# Fitting a minibinder to RsmD

How does a small protein grip a surface that mixes greasy side chains with plenty of charge? That was the problem on RsmD, the 16S rRNA (guanine(966)-N(2))-methyltransferase from Nitrospirota. The site combined an arginine- and lysine-rich stretch with hydrophobic residues and scattered acids, so a binder had to bury nonpolar surface without leaving charges stranded from water.

Target sequence: MRISGGSAKGRRTATKKQLLGSPRKGRIRPTRAKVREALFDILRHSIGGSTFVDLYAGTGTVGLESLSRGAVRAVFIEPDPVMTEIIKRNAQEFGFSERAYFFPGRADEFLQRAASAHEHYDILFLDPPYHSDELERILPVIGRTDVLSTDGVVVVEHYFKKKLPDQFGFLRMQKCYRYGDTVLTFYKRALA

Starting binder, 64 residues: MRDAIDLNIDDIVFRVGRDGRVKERLADEPRFDPALPPEALERMDLTPMERGIAKSALEVLRDQ

Computed backbone of the complex, before any changes:
């Protein structure tokens, strides 16, 4: 995402290799920046005015980009309080503090809390650790937890060899987009 | 108390140390490249927000 004007994609690999002291040496990999740009291009007509959940926030890059692109609320799920503080400070620097919400717990704890409070969100984004069993653990939970708004979407970023089910609970796979070894898979509520 | 924070941004791991120097490696590589001074971050192909994450990490380290 391009916050405040820079585009990581726009400067491309040549800029990266020519930076002072950059050690990245032209090793070509599909970058998460490229996947992140594609994500928000796909979401371009739904992100404005939306409530966005960064379910495995880490540095919060995706959730912060959602705010820059017009989400009215982003929730950052991150159990490490040091990482949460980093996200809070970065959000403050860019003027997003009033639209950034933090849950300092695990994804399943957040989903249970939100369901009990009858909270609904427009976009749930998942990028758990790439080669872990976390997707197998959390997807069934999302599929039975009523936290997605009627027209909402669940987006899963995953390794291309990880096979995801066509349906879990009330969610049905809509489309997959592949960028090198990374896939973005979209789920929505199953229609009657 | 942490002496450094590792930040995963777009398949690159940035290690921010208490002295403000930054190391980086590809996520699938075991070793970091030599440390860069803090001002080198402005010349890296990073967005202002990504540079802000690194700055915030340094602030958190120093506030501990």
């Amino acid at each position: 995402m391009r916050i405040s004007g820079g585009s990581a994609k726009g400067r491309r690999t040549a800029t990266k290799k020519q930076l002072l002291g950059s050690p990245r040496k032209g090793r070509i990999r599909p970058t998460r920046a490229k996947v992140r740009e594609a994500l928000f291009d796909i979401l371009r007509h739904s992100i404005g005015g939306s409530t966005f959940v960064d379910l495995y926030a880490g540095t919060g890059t995706v959730g912060l980009e959602s705010l820059s692109r017009g989400a009215v609320r982003a929730v950052f799920i991150e159990p490490d309080p040091v990482m949460t503080e980093i996200i809070k400070r970065n959000a403050q620097e860019f003027g997003f503090s009033e639209r950034a919400y933090f849950f300092p717990g695990r994804a399943d704890e957040f989903l249970q809390r939100a369901a009990s409070a009858h909270e609904h969100y427009d976009i749930l984004f998942l990028d758990p650790p790439y080669h872990s069993d976390e997707l197998e653990r959390i997807l069934p939970v999302i599929g039975r937890t009523d936290v997605l708004s009627t027209d909402g979407v669940v987006v899963v970023e995953h390794y291309f060899k990880k096979k995801l089910p066509d349906q879990f609970g009330f969610l049905r796979m809509q489309k997959c987009y592949r960028y090198g070894d990374t896939v973005l898979t979209f789920y929505k509520r199953a229609l009657a | 108390m942490r002496d450094a924070i590792d930040l995963n941004i777009d398949d690159i791991v940035f290690r921010v140390g208490r002295d403000g120097r930054v190391k980086e490696r590809l996520a699938d590589e075991p070793r970091f490249d030599p440390a860069l001074p803090p001002e080198a971050l402005e010349r890296m192909d990073l967005t202002p927000m990504e540079r802000g994450i690194a700055k915030s990490a340094l602030e958190v380290l120093r506030d501990q």

All structures here, and all verdicts on whether binding rose, fell or held, were computed rather than measured. Each candidate was made from the working design, meaning the best one so far.

## Helix 2 and strand 1

The first candidate combined D28→Y, R43→W and A57→D. Binder D28, in a loop, and R43, in helix 1, had no steady target contact, while A57 in helix 2 rested on target I86. On a quick pass, the trio seemed to hurt predicted binding badly. The binder could no longer be placed reliably. Pressing a carboxylate against isoleucine was a plausible cause, though no substitution was isolated.

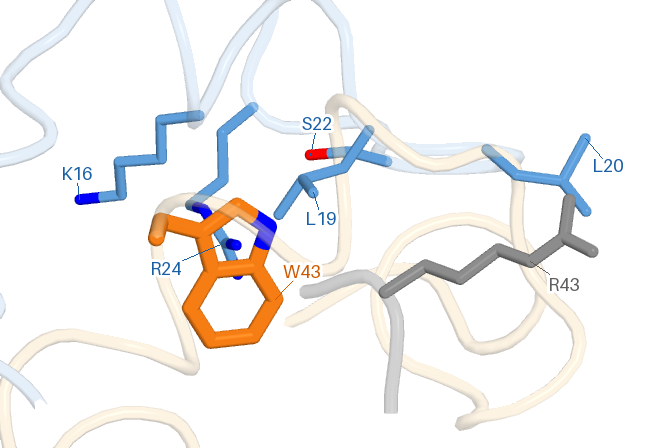
R43→W, overlaid on the earlier pose near target K16, L19, L20 and R24, with the old side chain gray, the new one orange and target residues blue. Throughout, dashed lines are the polar contacts of just the one model drawn; the text counts only contacts that most of the models share.

Next came L7→A and S56→T. Binder L7 in strand 1 lay against target T59 and M83, and S56 in helix 2 against target I86. Here the pair lowered predicted binding. In a different pose, T56 touched target I86, R89 and N90 and hydrogen-bonded to N90, but A7 held nothing steadily. Losing the leucine's hydrophobic contact may have outweighed those gains.

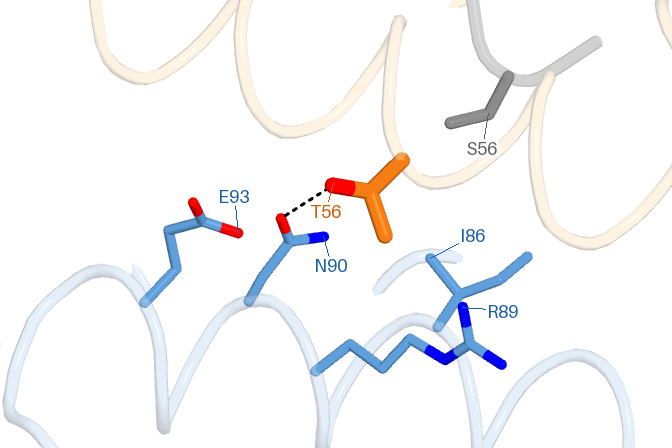
S56→T beside target I86, R89, N90 and E93, with the old binder overlaid on the new pose.

## The loops and strands 2 and 3

E24→Q changed a strand 3 residue with no steady target contact, and its companion D45→G changed a loop residue lying against target R11. Predicted binding was better than that of the starting binder, so this became the working design. The pose shifted: Q24 met target L19, G45 grazed target K17, and binder I53 left target N90. Neither substitution could be credited alone.

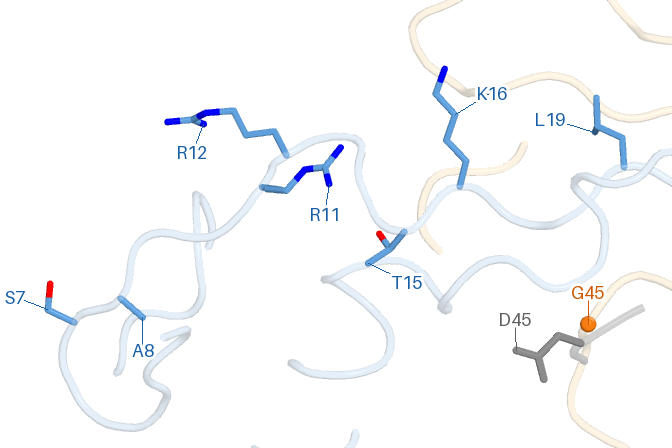
D45→G among target R11, R12, T15, K16 and L19.

G17→R put a long, charged side chain at a strand 2 position that had no lasting contact with the target. In the modelled complex, this candidate bound less favorably than the working design. The arginine found no target partner either, and binder K55 gained a salt bridge to target E93, so the contacts did not explain the decline.

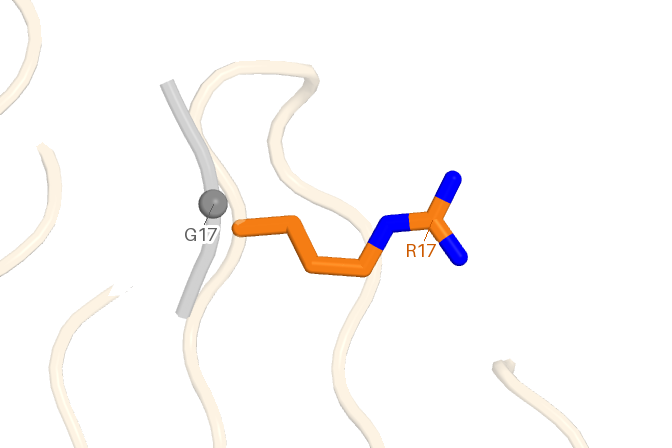
G17→R, with no target residue near enough to draw.

R2→A removed a loop arginine that formed a salt bridge with target D80 and leaned on V82. With alanine there, predicted affinity fell. Both contacts vanished, as did a hydrogen bond from binder D10 to the backbone of target A33. Arginine's reach and charge probably helped tether this end of the binder.

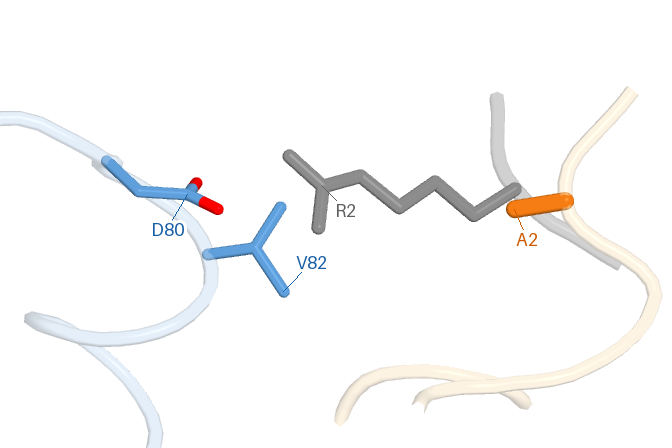
R2→A next to target D80 and V82.

I12→K came with E42→Q. Binder I12 in strand 2 only brushed target K17, and E42 in helix 1 had no steady contact. When these entered the working design, computed binding was greatly weakened. The pose moved, K12 just reached target R27, and binder E59 lost its salt bridge to target R89, although binder K55 gained one to target E93. Both substitutions made the binder more positive, which may have suited the nearby basic stretch poorly.

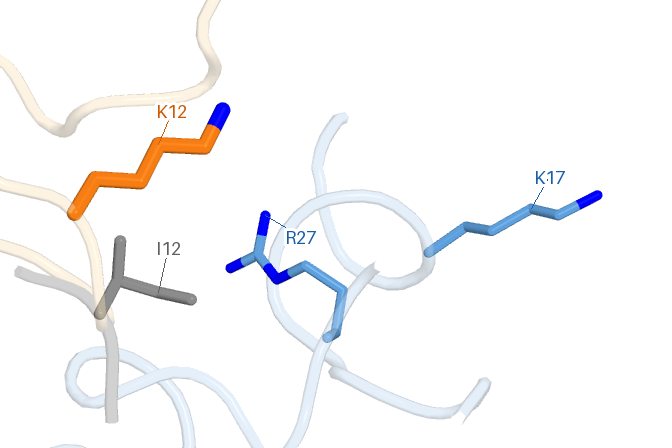
I12→K near target K17 and R27.

## Around target R36, T59 and F94

Another candidate carried D10→V, A40→Y and I53→Q. Binder loop residue D10 contacted target P30, R32 and A33, hydrogen-bonded to the A33 backbone and formed a salt bridge with R36. A40 in helix 1 skimmed target L20, and I53 in helix 2 sat on target T59. At a glance, the set looked very damaging to predicted binding. No dependable pose emerged. Valine could not reproduce the aspartate's charge pairing, a likely cost, but the other substitutions may have contributed.

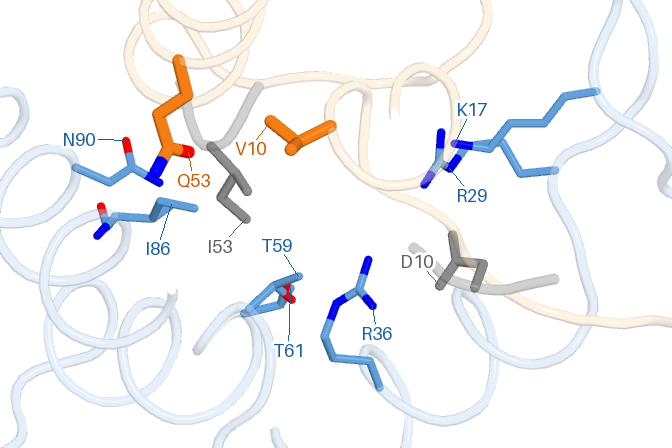
D10→V and I53→Q, overlaid on the earlier pose, with target residues including R36, T59, I86 and N90.

I9→V, L26→I and E59→R were then tried together. Binder I9 in strand 1 and L26 in strand 3 lacked steady contacts, while E59 in helix 2 paired with target R89. These substitutions raised predicted binding, and all were carried forward. In a shifted pose, V9 met target T59, I26 met target I28, and R59 formed a salt bridge with target E93. Binder I5 gained target M83, and binder D11 hydrogen-bonded to the backbone of target T31 and R32.

In exchange, binder D10 and M49 lost hydrogen bonds to target A33 and N90 respectively, and binder E50 lost its salt bridge to target R36. The benefit may have come from this overall reseating.

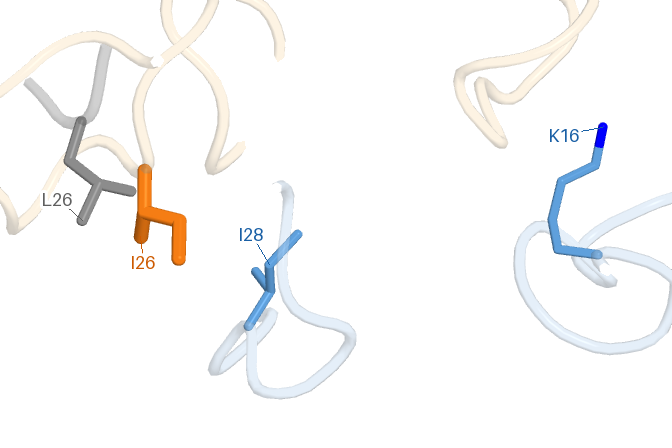
L26→I beside target K16 and I28.

P48→L replaced a helix 2 proline in only light contact with target F94. Predicted binding was far worse than that of the working design. Leucine touched F94 just as lightly, while binder I5 lost target M83 and binder D11 lost hydrogen bonds to the backbone of target R32 and A33. Proline's rigidity may have maintained a shape that those contacts needed.

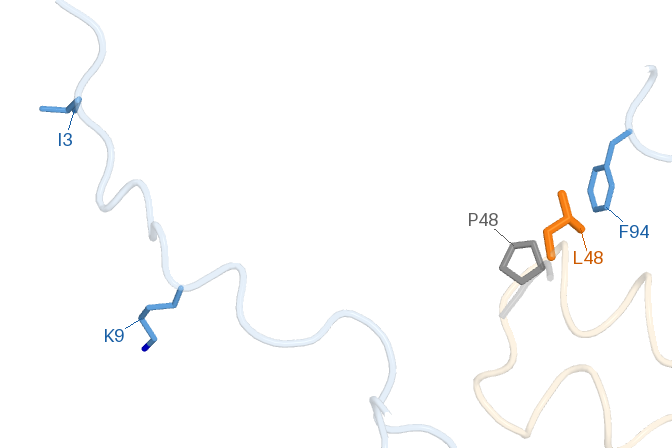
P48→L near target I3, K9 and F94.

## Facing the target's N-terminal region

G45→D restored the original loop aspartate where glycine had been grazing target K16 and L19. In the computed complex, this candidate bound more favorably, and it became the working design. D45 made only glancing contact with target L20, G21 and K25, so general attraction to a basic neighborhood was a possible reason. The earlier gain may therefore have come from E24→Q, though the surroundings had changed since then.

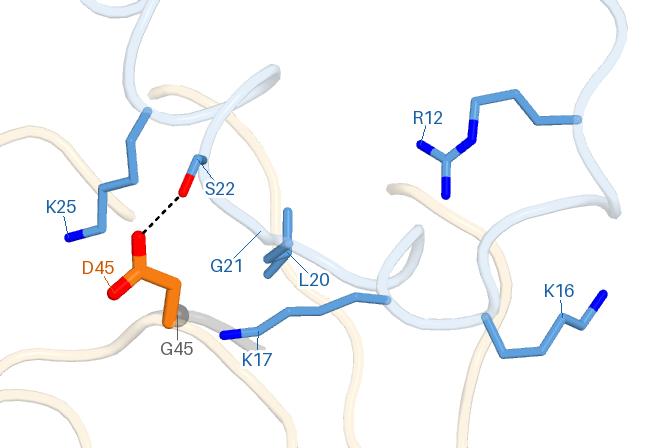
G45→D among target K16, K17, L20, G21 and K25.

A40→R altered a helix 1 alanine that by then had no steady target contact. With arginine in place, expected affinity dropped. R40 found no partner, the pose shifted, and binder I5, D11 and I26 lost their respective contacts with target M83, the A33 backbone and R27. Added bulk or charge may have disturbed the fit indirectly.

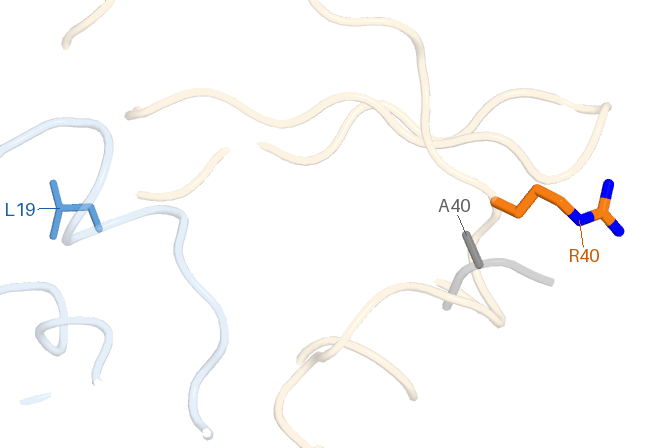
A40→R near target L19.

The next candidate joined L7→V, I26→W and A40→Y. Binder L7 lay on target T59 and M83, I26 lay on target R27 and I28, and A40 had no regular partner. Once these were introduced, modelled binding was sharply weakened. V7 kept the same partners, W26 traded target I28 for K17, and Y40 brushed target L20. As the pose moved, binder I5 slid from target M83 to V82, D11 lost its hydrogen bond to target T31, and S56 left target N90. The large rings may have displaced the binder, but their effect could not be separated from the shorter valine's.

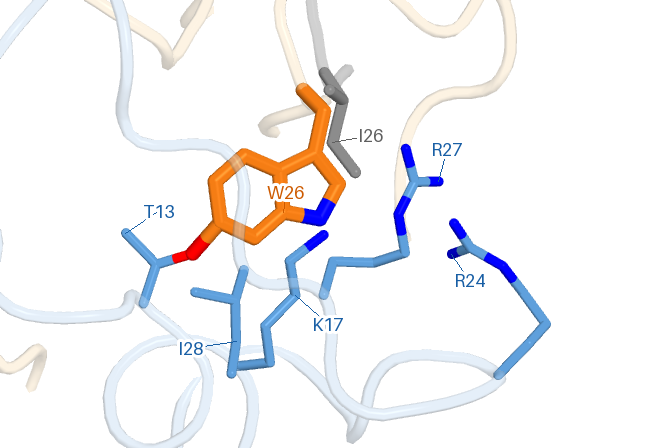
I26→W among target T13, K17, R24, R27 and I28.

## The basic stretch and the hydrophobic patch

E29→Y replaced a binder loop glutamate that formed a salt bridge with target R27. A quick look at the prediction suggested a heavy loss of binding. The complex had no trustworthy arrangement, so new contacts could not be read. Neutral tyrosine presumably could not stand in for the charge pair.

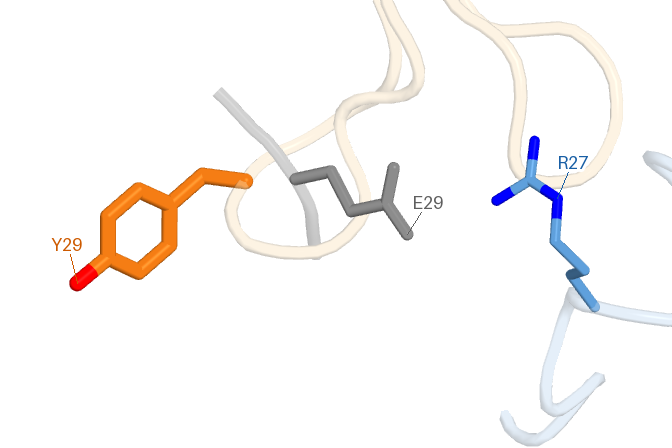
E29→Y, overlaid on the earlier pose beside target R27.

D10→I changed only the loop aspartate that nestled against target R32 and A33 and paired with R36. Here the substitution lowered predicted binding steeply. As with the candidate containing D10→V, the binder's placement was uncertain. This time the position was isolated, supporting the inference that a branched hydrocarbon was a poor substitute for an acid among these arginines.

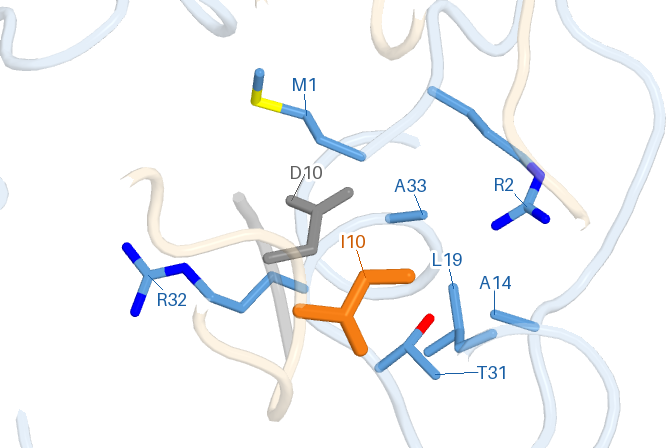
D10→I, overlaid on the earlier pose, with target residues including T31, R32 and A33.

I26→P was paired with M49→T. Binder I26 contacted target R27 and I28, while M49 in helix 2 spanned target T61, L64 and F94. Computed binding was much worse than that of the working design. P26 had no steady contact, and T49 kept only F94. In the shifted pose, binder I53 gained contact and a backbone hydrogen bond with target N90, but D11 lost its bond to target T31 and R59 its salt bridge to target E93. Proline may have distorted strand 3, and threonine was probably too short to cover the patch.

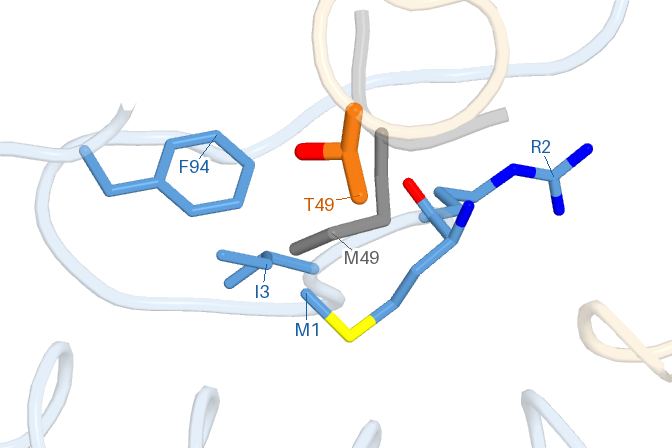
M49→T near target M1, R2, I3 and F94, with the old binder overlaid on the new pose.

## The whole interface

The best design was: MRDAIDLNVDDIVFRVGRDGRVKQRIADEPRFDPALPPEALERMDLTPMERGIAKSALRVLRDQ

It carried I9→V, E24→Q, L26→I and E59→R, with position 45 back to aspartate. It was predicted to bind far better than the start, and its interface was modelled with confidence, although V9 and Q24 were no longer among the steady contacts.

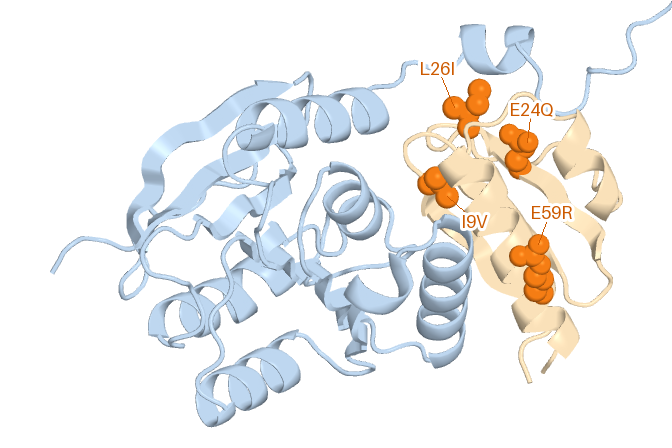
The final complex, with the target pale blue, the binder pale orange and side chains that differ from the start as orange spheres.

The predictions favored acidic binder residues facing the target's basic stretch. The clearest cases were D10 against target R36 and E29 against target R27. In the final model, binder D28 and E50 also paired with target R29 and K25, and binder D11 held the target backbone from T31 to A33. Aspartate was preferred over glycine at binder position 45. Elsewhere, binder R2 and R59 met target D80 and E93, and binder D63 met target R89.

Between those charges, the favored design used nonpolar side chains of moderate size: binder I5 and L7 on target M83, I53 on target T59, I12 and I26 on target I28, A57 and V60 on target I86, and a long M49 across target T61, L64 and F94. That picture rested on modelled contacts and combined substitutions. Single substitutions argued for keeping binder R2, D10, E29 and P48, and against arginine at 17 or 40. More tentatively, the predictions disfavored charge at binder positions 12 and 57, shorter side chains at 7 and 49, and tryptophan or proline at 26.